Q: What surface of the target does the binder cover?

A: The target is the damage-inducible protein DinB from Flavobacteriaceae, and the minibinder lies across its helices, neighboring strands and loops, over a mix of charged, hydrophobic and histidine side chains. Every effect on binding described here is calculated, not measured.

Q: The target's sequence is MKYLFEYNWKVRDEWLNYLIQVPKEELIKKRIGGLGSIQETLFHIVKVEHNWIRDLKNEPISSLTYDAKTYDLDTLKKLSEEFRQEVKGYIDSWDGSKEFKSLHLLVGANEIRCTYGEALMHIIAHEIHHMGQLSIWSRELGLRPISSNLIHKNIMLKH

The starting binder, our first reference, is SEDEAMDALLADDDVRDAVVDIVRDYFEAGEEVDAETVLRELRERNGYAQDLDDEQQERLAAHIEARYGHIITPSEETERDYYYDY

Predicted structure:
Amino acid sequence: MKYLFEYNWKVRDEWLNYLIQVPKEELIKKRIGGLGSIQETLFHIVKVEHNWIRDLKNEPISSLTYDAKTYDLDTLKKLSEEFRQEVKGYIDSWDGSKEFKSLHLLVGANEIRCTYGEALMHIIAHEIHHMGQLSIWSRELGLRPISSNLIHKNIMLKH
Amino acid sequence: SEDEAMDALLADDDVRDAVVDIVRDYFEAGEEVDAETVLRELRERNGYAQDLDDEQQERLAAHIEARYGHIITPSEETERDYYYDY
Repeated sequence: MKYLFEYNWKVRDEWLNYLIQVPKEELIKKRIGGLGSIQETLFHIVKVEHNWIRDLKNEPISSLTYDAKTYDLDTLKKLSEEFRQEVKGYIDSWDGSKEFKSLHLLVGANEIRCTYGEALMHIIAHEIHHMGQLSIWSRELGLRPISSNLIHKNIMLKH
Repeated sequence: SEDEAMDALLADDDVRDAVVDIVRDYFEAGEEVDAETVLRELRERNGYAQDLDDEQQERLAAHIEARYGHIITPSEETERDYYYDY
């Protein structure tokens, strides 16, 4: 579980750094899929991860709301680093004892009944799906996508 | 402090489950719900917070709003903040 979070963070950081070369108007431009723009989708990825971790801790979710002027790439990079400290703290403390523990949430009209382990897997899978959207959009910009090949990221060889 | 005791009371997972059940029931009934309503239901259904005066109840309702307001009064973006189906 921990290594897939590390993989996602590495790919995310590579995208954030890579997209600095892209004009702001292209980052906020409405596109097909995802949250409609590259910039808003990156905000969404970071906020979803943090929201789920807050719910696993039974703590209030943040009140942040996307707007294109506030959440430029520089701000998103800082937000991602700040929220990751809390997320990493939870993941580092994870010993698997809650893997099958019941989690009952109400999210708008949707009642969620899952496990703590499923919530962590959802966070991982959610970001991976959105990284696929970034890959398509980068090709529309004439850029080669950041590689999503986990086996090339040195996730486990550092041990 | 009394605020710390109120925060600790509400941080209990059994309390969150009760809040979820209360709010879900009100939503299904099409009824309005706020933090004061949730407090009343926690007291009546679940036996929490039995010996509070009016001022203490008002303060506990503020703590409920702070911790569980996103459940009680979801924004248009609430579901977007958890899912990827867009």

Mutated residues are always the binder's, and their partners the target's. What comes of leucine in place of Asp13, which forms a salt bridge with Lys101, and valine in place of Arg67, which hydrogen-bonds to Asn58's backbone?

A: Predicted affinity decreases. Val67 rests against Pro60, but Leu13 only grazes Lys101. Losing the polar links probably costs more than the new packing returns.

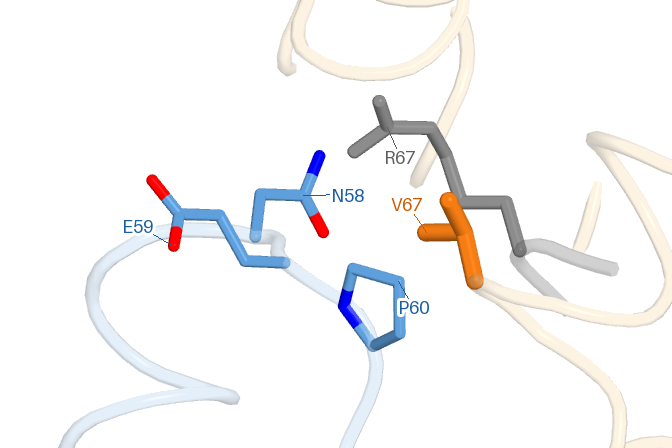
Valine in place of Arg67 near Asn58 and Pro60, with old side chains gray, new ones orange and target residues blue. In every panel, a dashed line is a polar contact in that particular model; only those that persist from model to model count as bonds in the text.

Q: And glutamate in place of Tyr86, which brushes Gly34 and Gln133?

A: This is computed to be favorable and becomes the reference. Glu86 has no lasting partner, so contacts don't explain the gain.

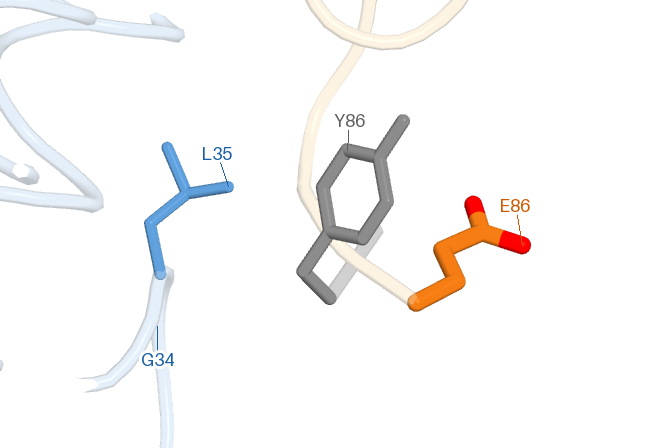
Glutamate in place of Tyr86, with Gly34 and Leu35.

Q: What about glutamine in place of Arg24, which lies against Leu106 and pairs with Glu111, though near the positive Arg113?

A: It is expected to hurt. Gln24 hydrogen-bonds to Glu111 but gives up the salt bridge and packing, which apparently outweigh any repulsion from Arg113.

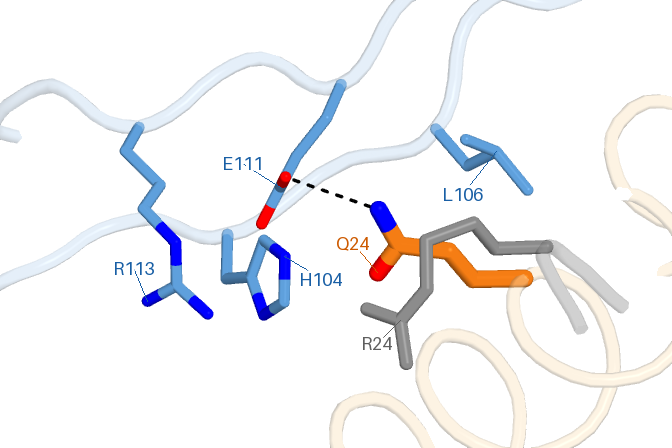
Glutamine in place of Arg24, with Leu106, Glu111 and Arg113.

Q: Arg16 hydrogen-bonds to Tyr116 and Asp55's backbone while lying against Asn58 and Leu105. What does tryptophan in place of Arg16 do?

A: Predicted affinity decreases sharply, and the binder can't be placed reliably. A rigid, bulky ring probably cannot reproduce arginine's reach and hydrogen bonds.

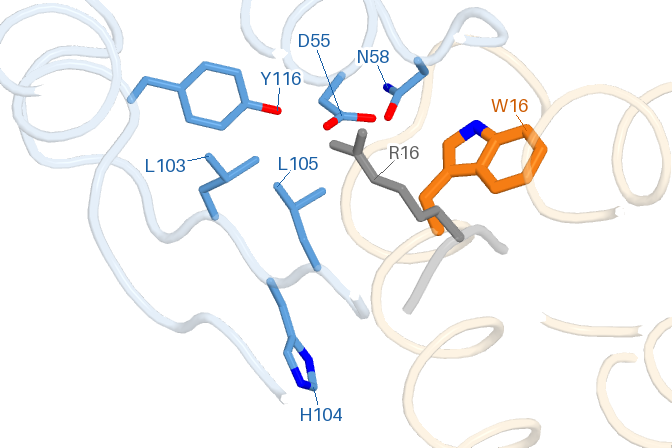
Tryptophan in place of Arg16, with Asp55, Asn58, Leu105 and Tyr116.

Q: Take leucine in place of Ile71, which touches Leu106, and methionine in place of Tyr82, which nestles among Asn51, Trp52, Ile61 and Val107 and hydrogen-bonds to Asp55.

A: The pair is computed to be strongly unfavorable. Leu71 still meets Leu106, but the binder shifts and Met82 sits against His44 and Lys47. Losing tyrosine's ring and hydroxyl is the likelier cause.

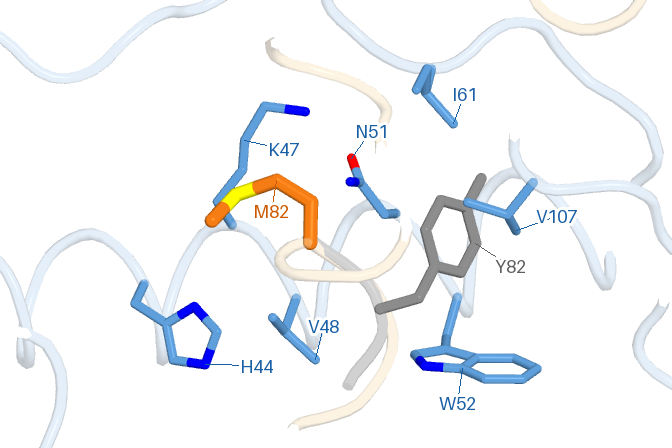
Methionine in place of Tyr82, with His44, Lys47, Trp52 and Val107.

Q: How about asparagine in place of both Ala66 and Glu77, which skim Pro60 and Thr65, respectively?

A: Predicted affinity is essentially unchanged, and the reference stays. Both contacts remain faint, so little seems gained or lost.

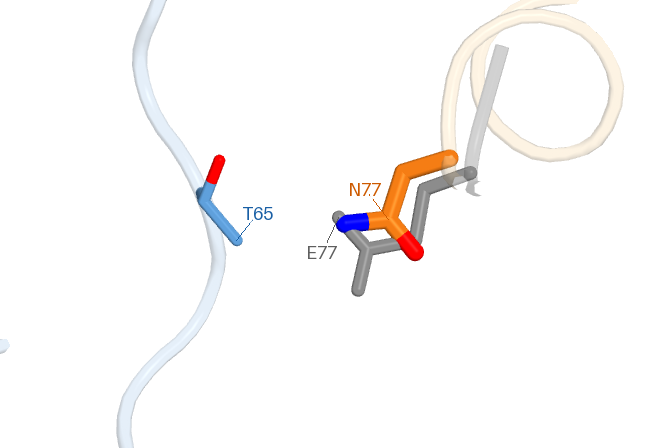
Asparagine in place of Glu77, with Thr65.

Q: Glu79 touches Val107 and hydrogen-bonds to Asn110; Tyr83 leans on Ile112, its backbone bonded to His44. What about methionine in place of Glu79 and glutamine in place of Tyr83?

A: Together they are expected to help, and both carry forward. Met79 covers Val107 and Gly108, while Gln83 just reaches Asn110. The binder's His70 gains a hydrogen bond to Asp55, and its Glu77 a salt bridge with Lys47. Methionine may suit the nonpolar patch better, though neither mutation is isolated.

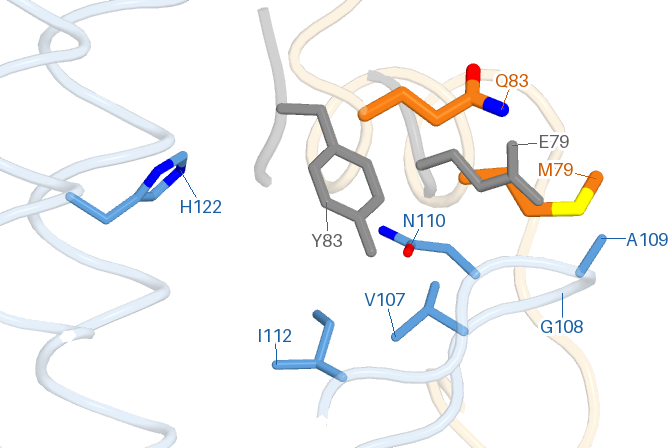
Methionine in place of Glu79 and glutamine in place of Tyr83, with Val107, Gly108, Asn110 and Ile112.

Q: In this reference, Tyr68 rests on Asn58 and hydrogen-bonds to it. What follows from glutamate in place of Tyr68?

A: A large decrease in predicted affinity, with no dependable placement of the binder. A short, charged side chain probably cannot replace the ring's support.

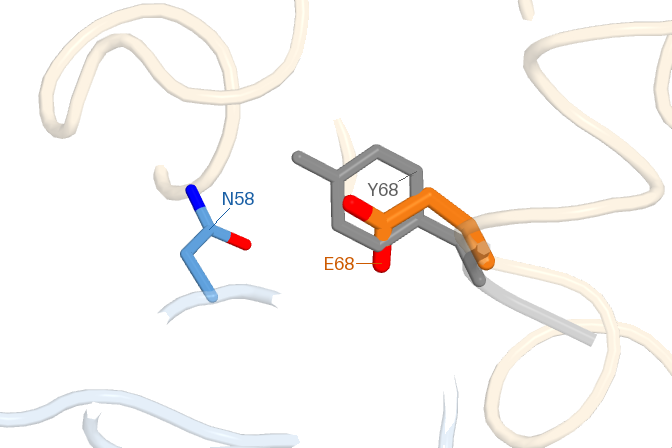
Glutamate in place of Tyr68, with Asn58.

Q: Consider glutamate in place of Asp81, which engages His44, Lys47 and Val48, and proline in place of Tyr82, now against Trp52, Asp55, Val107 and Ile112.

A: That is expected to hurt badly. Neither new residue keeps a stable contact. Proline may distort this helix, and glutamate may be too long for aspartate's site.

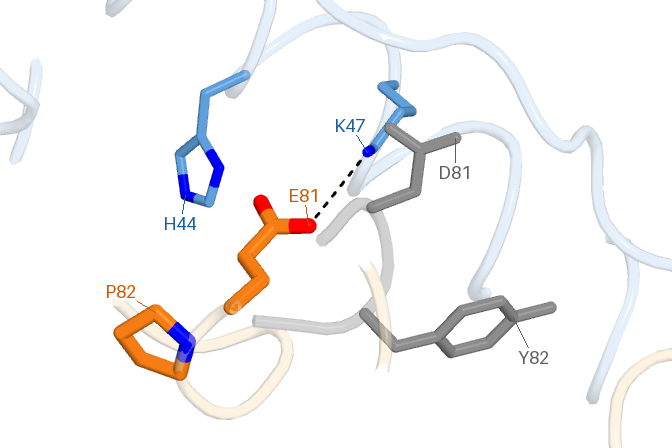
Glutamate in place of Asp81 and proline in place of Tyr82 near His44 and Lys47, with the old binder overlaid on the new pose.

Q: And valine in place of Ile71, against Leu106?

A: The mutation is computed to be unfavorable. One carbon shorter, valine hardly reaches Leu106, which suggests this hydrophobic contact needs the extra length.

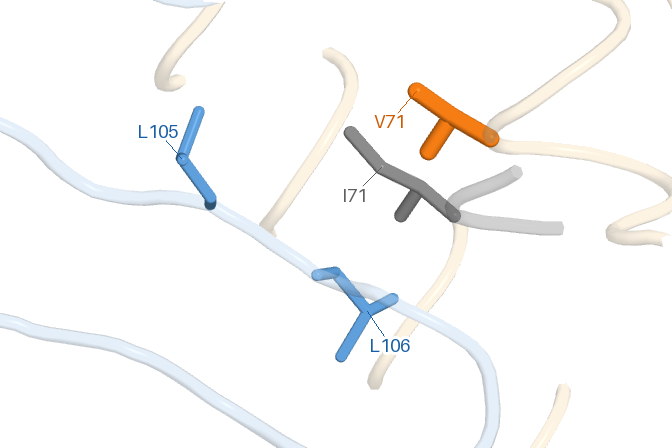
Valine in place of Ile71, with Leu105 and Leu106.

Q: Glu36 has no regular partner, Thr78 grazes Ile61 and Val107, and Tyr84 lies against His122, His126 and His129. What about arginine in place of Glu36, glutamate in place of Thr78 and phenylalanine in place of Tyr84?

A: Predicted affinity increases, making this design the reference. Arg36 stays free, Glu78 settles against Ile61, and Phe84 keeps the histidine contacts. The binder's Gln83 also closes in on Asn110. Snugger packing may be responsible, but no single mutation can be credited.

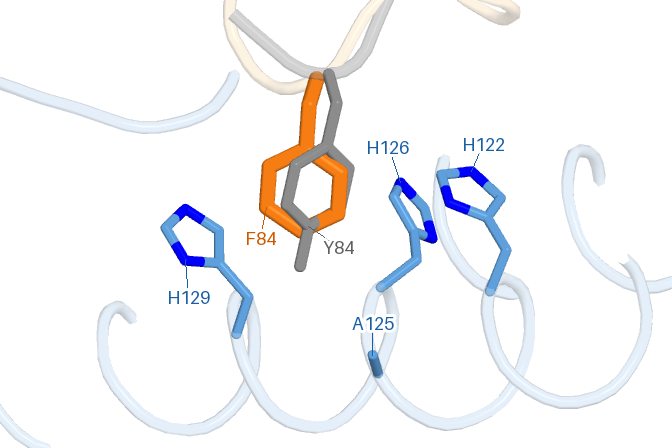
Phenylalanine in place of Tyr84, with His122, His126 and His129.

Q: What does methionine in place of Tyr68, the partner of Asn58, do?

A: It is expected to hurt. Met68 holds no consistent contact, and the binder's Ile71 leaves Leu106. Hydrophobic bulk alone seems a poor substitute for a ring bearing a hydroxyl.

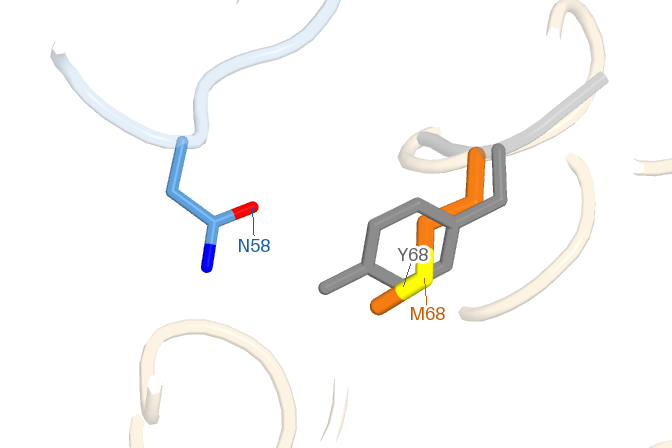
Methionine in place of Tyr68, with Asn58.

Q: Glu77 now pairs with Lys47 and touches Thr65. How does isoleucine in place of Glu77 fare, alongside methionine in place of Tyr82 at Trp52 and Asp55?

A: Predicted affinity decreases steeply. Ile77 keeps Thr65 but cannot form the salt bridge; Met82 touches Trp52 and Val107 but lacks the bond to Asp55. Either loss could contribute.

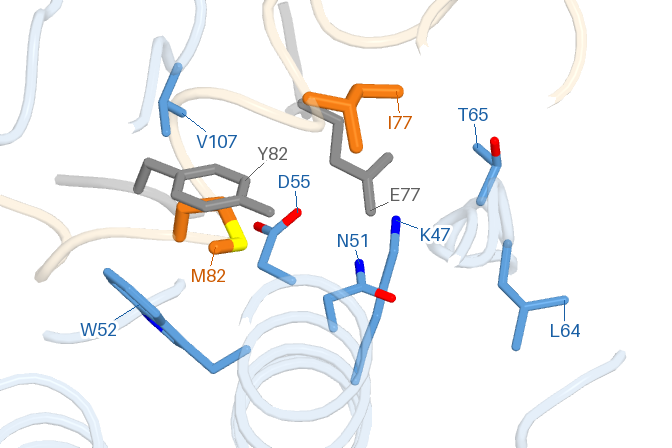
Isoleucine in place of Glu77 and methionine in place of Tyr82, with Lys47, Trp52, Asp55 and Thr65.

Q: And asparagine in place of Phe84, on the histidines, with glutamine in place of Asp85, which skims His129?

A: The computed effect is about neutral, so the reference stands. Asn84 leaves the histidines and Gln85 only brushes His44 and His130, suggesting that the ring's packing is dispensable.

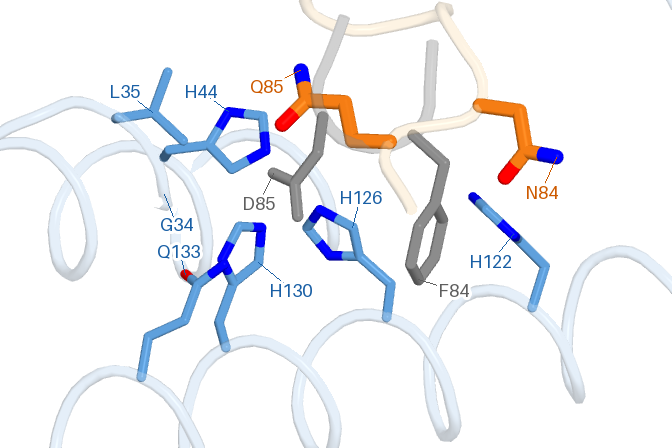
Asparagine in place of Phe84 and glutamine in place of Asp85, with His44, His122, His126 and His130.

Q: Take tyrosine in place of Arg16, aspartate in place of Arg24 and leucine in place of Ile71. The originals contact Asp55 and Tyr116, Glu111, and Leu106, respectively.

A: The combination is computed to be highly unfavorable, and its position on the target is uncertain. Tyr16 plausibly loses arginine's hydrogen bonds, while Asp24 would face the like-charged Glu111.

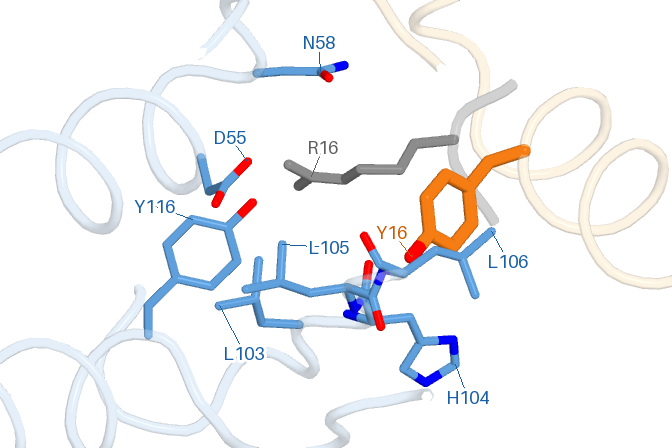
Tyrosine in place of Arg16, with Asp55, Asn58, Leu105 and Tyr116.

Q: What about lysine in place of Arg16, bonded to Asp55 and Tyr116, alanine in place of Pro74, against Val107, and serine in place of Asp85, near His129?

A: These are expected to hurt greatly, and no trustworthy complex emerges. Positive charge alone may not replace arginine's branched hydrogen-bonding group, although the other mutations could share the blame.

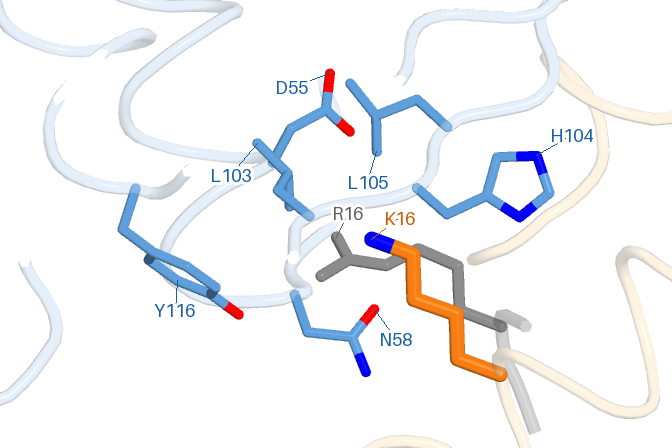
Lysine in place of Arg16, with Asp55, Asn58, Leu105 and Tyr116.

Q: And leucine in place of both Tyr82, at Trp52 and Asp55, and Phe84, on the histidines?

A: Predicted affinity decreases by a wide margin. Leu82 retains Trp52, Val107 and Ile112 but loses Asp55, while Leu84 merely grazes His130. Since an earlier design tolerates losing Phe84, Tyr82 is the likelier explanation.

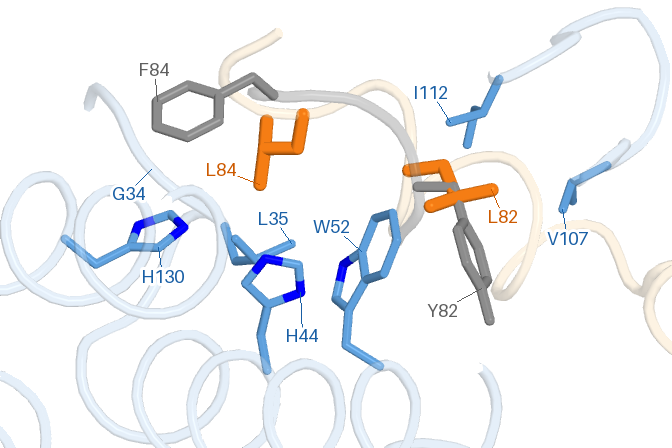
Leucine in place of Tyr82 and Phe84, with Trp52, Val107, Ile112 and His130.

Q: Which design comes out best overall?

A: The one carrying Arg36, Glu78, Met79, Gln83, Phe84 and Glu86. Its modelled interface is confident, and its predicted affinity is far above the start's.

Its sequence is SEDEAMDALLADDDVRDAVVDIVRDYFEAGEEVDARTVLRELRERNGYAQDLDDEQQERLAAHIEARYGHIITPSEEEMRDYQFDE

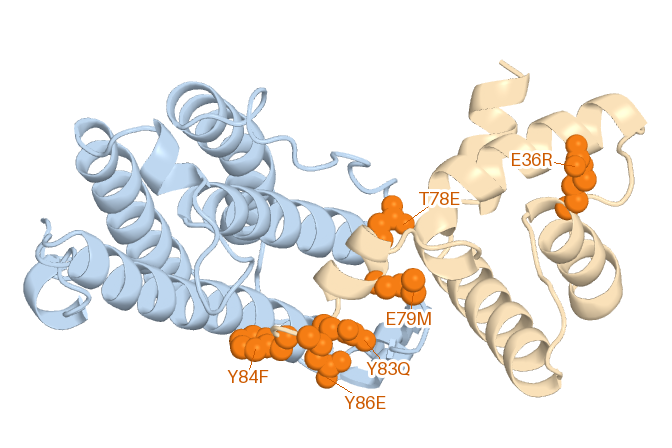
The final complex, with the target pale blue, the binder pale orange and side chains differing from the start as orange spheres.

Q: What does this target want from a binder?

A: The predictions favor arginine at binder position 16, bonding to Asp55 and Tyr116, and tyrosines at 68, against Asn58, and 82, between Trp52 and Asp55, though Tyr82 is never mutated alone. They also favor complementary charges: Arg24 facing Glu111 and, less certainly, Asp13 facing Lys101, and Glu77 and Asp81 facing Lys47. The target's Leu106 and Val107 appear to suit nonpolar side chains long enough to reach them, such as Ile71 and Met79.

Binder position 84 seems tolerant, and 86 does better with glutamate than tyrosine. The predictions argue against replacing Arg16, shortening Ile71, removing the rings at 68 and 82, or trading salt bridges for neutral side chains.